# Shaping a nanobody against the Ureaplasma protein UU142

The target is UPF0122 protein UU142 from Ureaplasma: MLNKNKRWYLIALYDIYQGLLTTKQCEYFNLHYFKDLSFSEIAELKEISKSAISDCLNKVCDQLLKYEQALLIYEKNKKRNDLYTLINDSELVKKLKDI

The starting binder is a nanobody: QVQLQESGGGLVQAGGSLRLSCAASERISSFILMGWYRQAPGKEREFVATIFVTGYTDYADSVKGRFTISRDNAKNTVYLQMNSLKPEDTAVYYCAAMDLDDDSDEAYWGQGTQVTVSS

Here is the predicted structure of the unmutated complex.
């Protein structure tokens, strides 16, 4: 349960911030987090060391956390979505989501 | 090894409040998350609240609006403020922490503190 929360949160940040990552960083993240490849499997596929994959993915995850610490896009989106549930005007909610 | 030590449990009447503390032997800013779980007799351990290194917090539906998780990095401590306590909140409360290392599924756990809410 704790590990599922960690994984889910990193994927949520990736959905927001992946445009700030390099193509290579995104490829390794996708292979591990969406394709469920182990570090050993990625290392074999990409013909590099397991430690190089581990270092890259740890750096990517650290970068995602630093982006959210500075920009708070995920946090603010959550707060807005929570507030929308209190609005009884569906047309107003639709307009607010389009901003 | 990381050591987590809970305190602040006890017996309280329904409607009352308690504040749990979890002191860590290492800097809590080094964990991606810390949280509180609870286990009532004969039940599975369940999620209560979590706080991420970014400051993002999340809560179980059953405690939203009543419980608040917070942290004090200078004291290496995470807190759980429990208000409007119900008999259903009676459980052993466990502190947990998880490292940033994405290669590990391991969490660190405290030994737990008993919370008993009398009707």

The site is mostly helical. It brings together the target's N-terminal stretch, from M1 to L10, and later residues such as F39, L65 and Y74. The nanobody meets it with all three binding loops (CDR1, CDR2 and CDR3) and a little of its framework. Residues are numbered sequentially along each chain, without an antibody numbering scheme.

All structures and binding effects here come from computation, not measurement. Each round makes one change to the parent sequence, meaning the best binder so far.

## CDR1 and its neighbors on the N-terminal helix

Round 1 makes the change I32F in CDR1, where isoleucine rests against the target's K6, L10 and L65. The predicted verdict is stabilizing for binding, and F32 joins the parent sequence. The ring keeps those contacts and adds target Y9, probably filling this largely nonpolar patch more fully. Nearby, binder Y37 gains a hydrogen bond to target N5, and binder F52 reaches target W8.

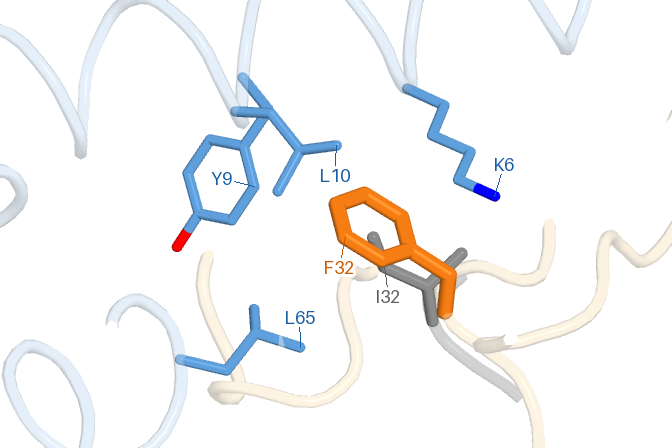
I32F among target K6, Y9, L10 and L65, with the old side chain gray, the new one orange and target residues blue. Dashes in these pictures mark polar contacts in a single prediction; the text counts only contacts that most of the models share.

Round 2 tries M98N in CDR3, where methionine lies against target L2, N3 and K6. This is expected to leave the complex about as stable, so M98 stays. Asparagine still touches target L2 and hydrogen-bonds to N3, while binder D101 gains a hydrogen bond to target N58. The polar gains may offset the lost packing.

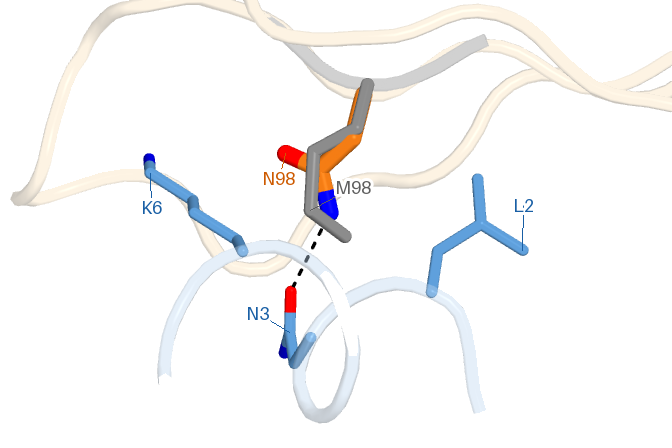
M98N beside target L2, N3 and K6.

Round 3 tests F52M in CDR2, replacing a ring that contacts target N5, W8 and Y9. Applied to the parent sequence, it is predicted to disfavor binding and is dropped. Methionine reaches target N5 and Y9 but misses W8, suggesting that a flexible chain cannot span these aromatic neighbors as a flat ring does.

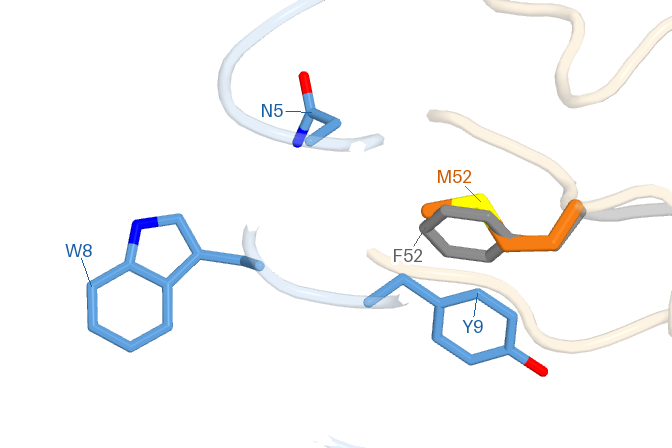
F52M beside target N5, W8 and Y9.

Round 4 brings F32D to the ring that sits among target K6, Y9, L10 and L65. Afterward, the binder is predicted to hold on far more loosely, so F32 remains. No reliable bound arrangement emerges. A likely cause is the cost of burying a charge beside leucines, even with a lysine nearby.

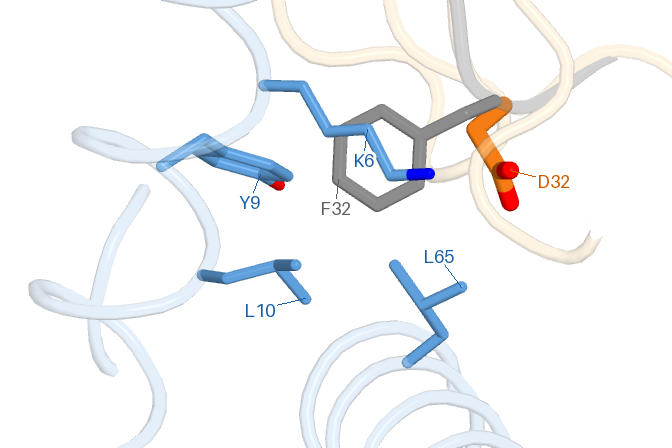
F32D laid onto the parent's pose, with target K6, Y9, L10 and L65.

Round 5 tries F52L, again at the contact with target N5, W8 and Y9. The computed verdict is strongly destabilizing, and F52 is kept. The variant cannot be placed on the target with confidence. Since methionine also falls short, hydrophobicity alone seems insufficient here, and the ring's shape probably matters.

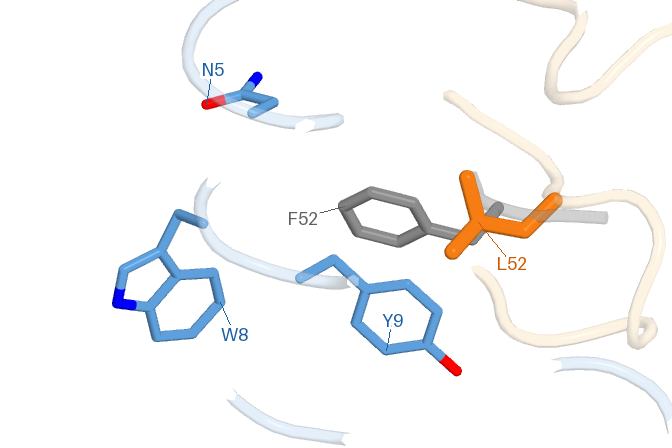
F52L with target N5, W8 and Y9.

Round 6 makes F32W, enlarging the ring that meets target K6, Y9, L10 and L65. It is expected to weaken the complex and is set aside. Tryptophan touches the same residues, but a salt bridge to target K6 shifts from binder D102 to D105. The extra bulk may disturb how that lysine sits against CDR3.

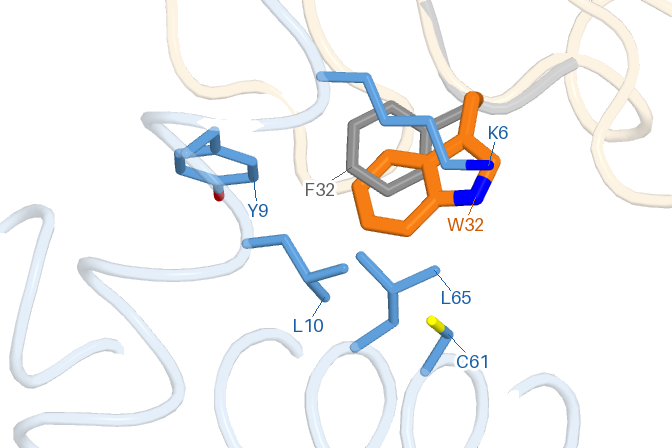
F32W among target K6, Y9, L10, C61 and L65.

## Across the loops, from target K78 to L2

Round 7 tests Y56W in CDR2, where tyrosine lies against target Y9, Y74, E75 and K78. Applied to the parent sequence, it is computed to be binding-neutral, and Y56 stays. Tryptophan has the same partners, so either broad aromatic face seems able to cover this surface.

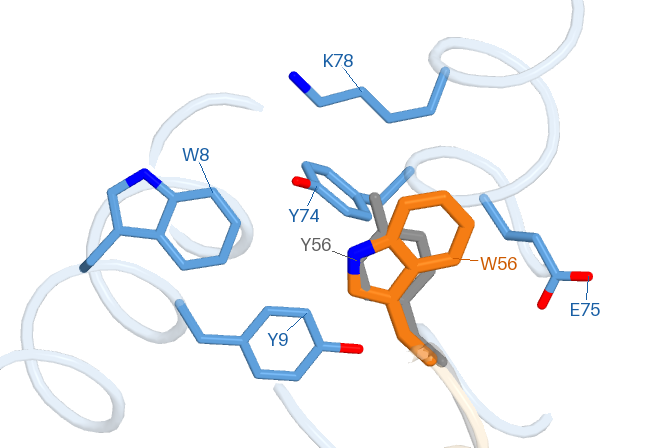
Y56W with target W8, Y9, Y74, E75 and K78.

Round 8 tries L100F in CDR3, where leucine only grazes target K6 and L65. After the change, the modelled binder holds on about as tightly, so L100 remains. Phenylalanine settles against target L65, and its backbone hydrogen-bonds to K6. The contacts do not explain why this brings no clear benefit.

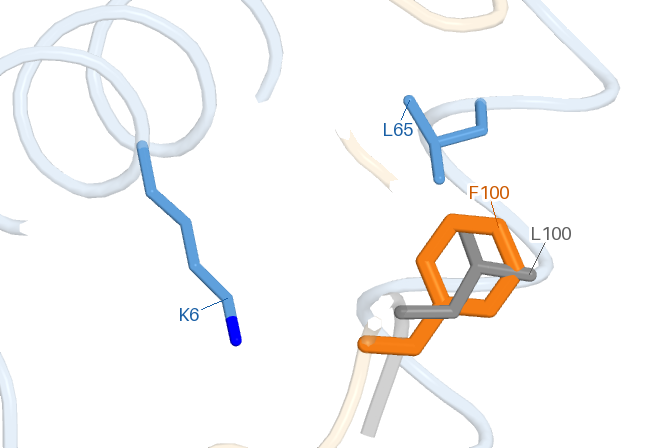
L100F near target K6 and L65.

Round 9 makes V53Y in CDR2, at a valine touching target L65. The predicted verdict is neutral, and V53 is retained. Tyrosine also touches that leucine, while binder T54 loses contact with target Q69. The larger side chain apparently finds nothing more to grip.

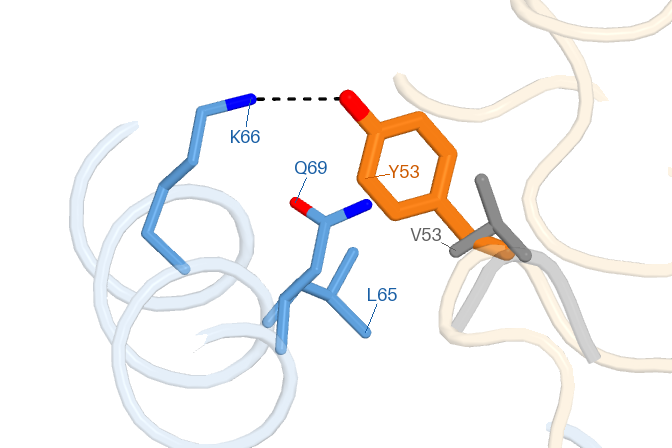
V53Y near target L65, K66 and Q69.

Round 10 tests L33N in CDR1, where leucine nestles against target L2, N5 and K6. It is expected to weaken the complex greatly and is discarded. The prediction gives no trustworthy binding geometry. Asparagine is close to leucine in size, so the likely problem is a polar amide where nonpolar packing is needed.

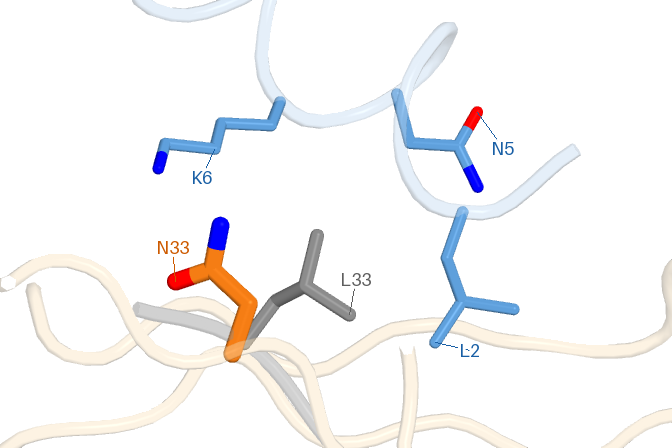
L33N laid onto the parent's pose, with target L2, N5 and K6.

Round 11 tries T54H in CDR2, where threonine hydrogen-bonds to target Y9 and fits against Y9, E68 and Q69. In the parent sequence, this is predicted to strongly disfavor binding, so T54 stays. Histidine keeps the hydrogen bond but trades target E68 and Q69 for L65. Binder F52, V53 and A96 lose their respective contacts with target W8, L65 and L2. The bigger ring may shift the whole binder, at a cost that new polar contacts with target K78 do not repay.

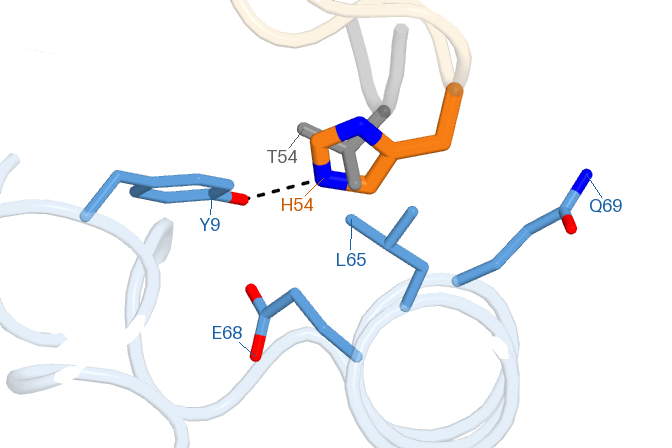
T54H among target Y9, L65, E68 and Q69.

Round 12 makes A96Y in CDR3, at an alanine touching target L2. The binder is then expected to hold on about as tightly as before, and A96 remains. Tyrosine keeps that contact and binder L100 reaches target L10, but binder L33 loses target L2 and K6. Gains and losses plausibly cancel.

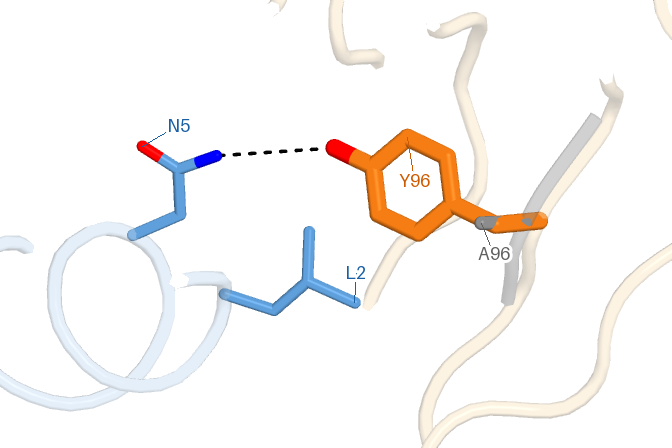
A96Y beside target L2 and N5.

## CDR3 and CDR1 between target K6 and N58

Round 13 tests D102Y in CDR3. The aspartate forms a salt bridge with target K6, a hydrogen bond with target Y33 and a backbone hydrogen bond with target N58. The computed verdict is stabilizing, and Y102 enters the parent sequence. Tyrosine keeps the backbone bond, lies against target K6, L10, N58 and C61, and hydrogen-bonds to target D62. Covering this surface seems worth more than the salt bridge, perhaps because charged groups must shed water to pair.

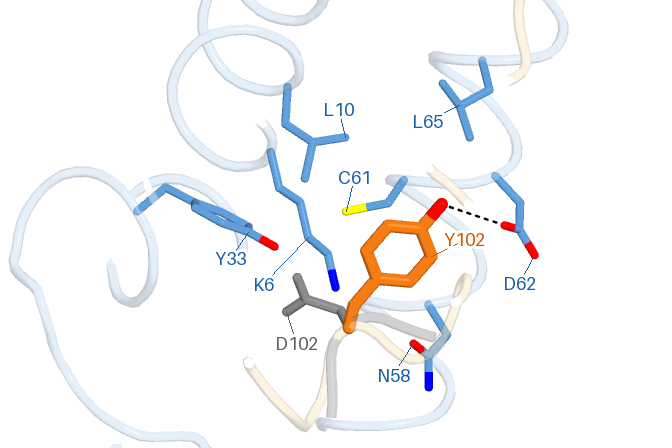
D102Y with target K6, L10, Y33, N58, C61, D62 and L65.

Round 14 tries F32Y, adding a hydroxyl to the ring among target K6, Y9, L10 and L65. This is expected to weaken the complex sharply, so F32 stays. Tyrosine keeps those neighbors and hydrogen-bonds to the backbone of target K6, yet binder L33, A96 and M98 each lose some packing. Accommodating the hydroxyl may pry the surrounding interface apart.

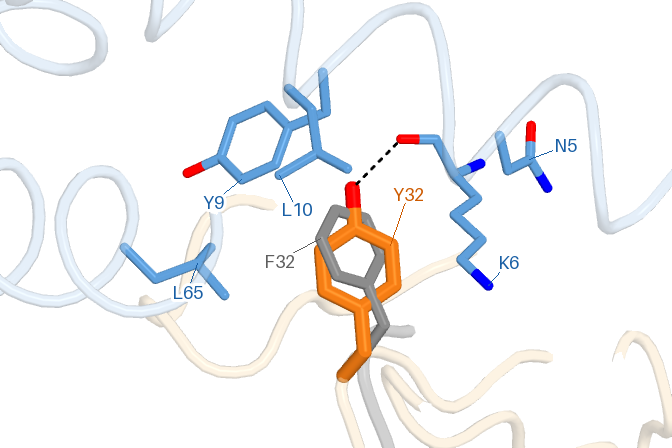
F32Y among target N5, K6, Y9, L10 and L65.

Round 15 makes F32L, replacing the same ring at target K6, Y9, L10 and L65. Applied to the parent sequence, it heavily disfavors predicted binding and is dropped. Leucine reaches only target K6 and L65, and the contacts that binder Y37 and F52 gained in round 1 disappear. Like isoleucine, it probably has the wrong shape to fill the space up to target Y9.

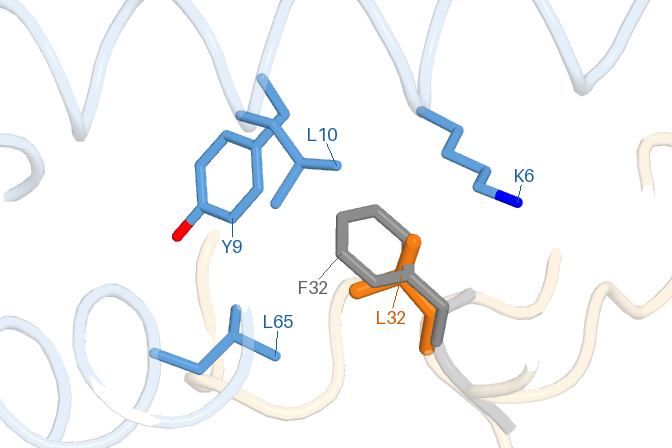
F32L among target K6, Y9, L10 and L65.

## CDR3 from target C61 to the N-terminus

Round 16 tests Y102V, where tyrosine contacts target K6, L10, N58, C61 and D62. After the change, the binder is predicted to hold on more tightly, and V102 is carried forward. Valine keeps the backbone bond to target N58 and tucks against target F39, L57, N58 and C61. Binder F32 now reaches target C61, and binder D101 hydrogen-bonds to target N58. A compact nonpolar group seems to fit a patch that neither aspartate nor tyrosine uses fully.

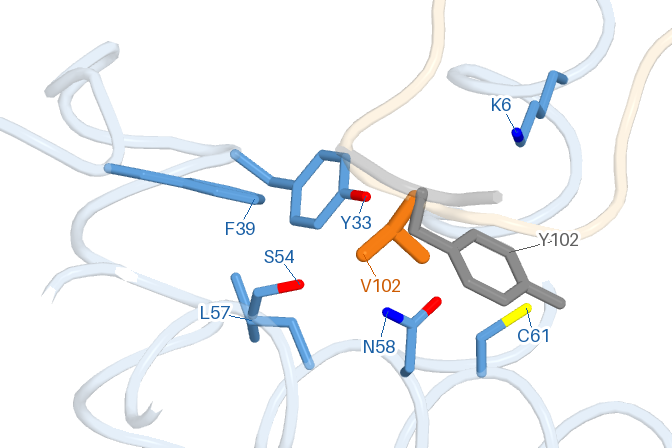
Y102V with target K6, Y33, F39, S54, L57, N58 and C61.

Round 17 tries A107I in CDR3, where alanine just brushes target L2. The predicted verdict is neutral, so A107 stays. Isoleucine makes fuller contact with that leucine and binder Y37 hydrogen-bonds to its backbone, but binder W109 loses touch with it. One contact may simply replace another.

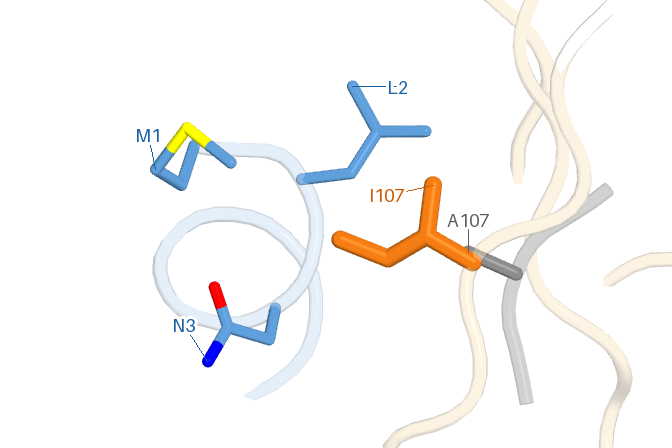
A107I beside target M1, L2 and N3.

## What this target wants from a binder

The best design carries I32F and D102V, the latter by way of tyrosine. It has a confidently modelled interface and is predicted to bind far better than the start.

Its sequence is: QVQLQESGGGLVQAGGSLRLSCAASERISSFFLMGWYRQAPGKEREFVATIFVTGYTDYADSVKGRFTISRDNAKNTVYLQMNSLKPEDTAVYYCAAMDLDVDSDEAYWGQGTQVTVSS

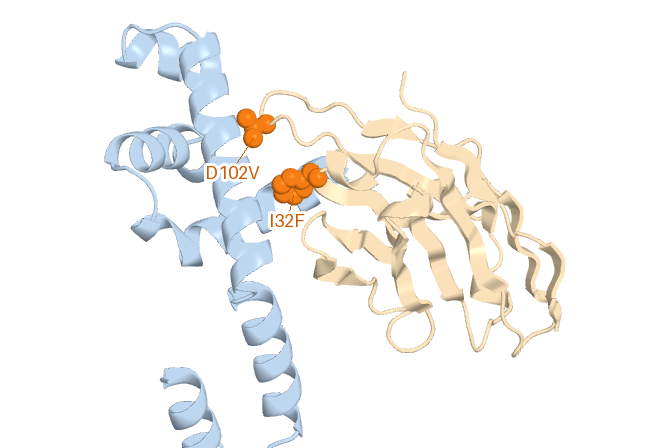
The whole final complex, with the target pale blue, the binder pale orange and side chains that differ from the start as orange spheres.

The predictions favor closely fitted nonpolar side chains around the target's N-terminal helix. Binder position 32 prefers phenylalanine to every smaller, larger or more polar residue tried. Position 52 also favors phenylalanine, against target W8 and Y9, and position 33 favors leucine over a polar amide. At binder position 54, a small hydrogen-bonding threonine suits target Y9, while position 102 does best with a compact valine against target F39, L57 and C61.

Binder positions 53, 56, 96, 100 and 107 accept more bulk without a predicted gain, and position 98 tolerates asparagine. The predictions argue against charge or added polarity at 32 and 33, aliphatic replacements for the rings at 32 and 52, and oversized side chains at 32 and 54, even when they bring new polar contacts.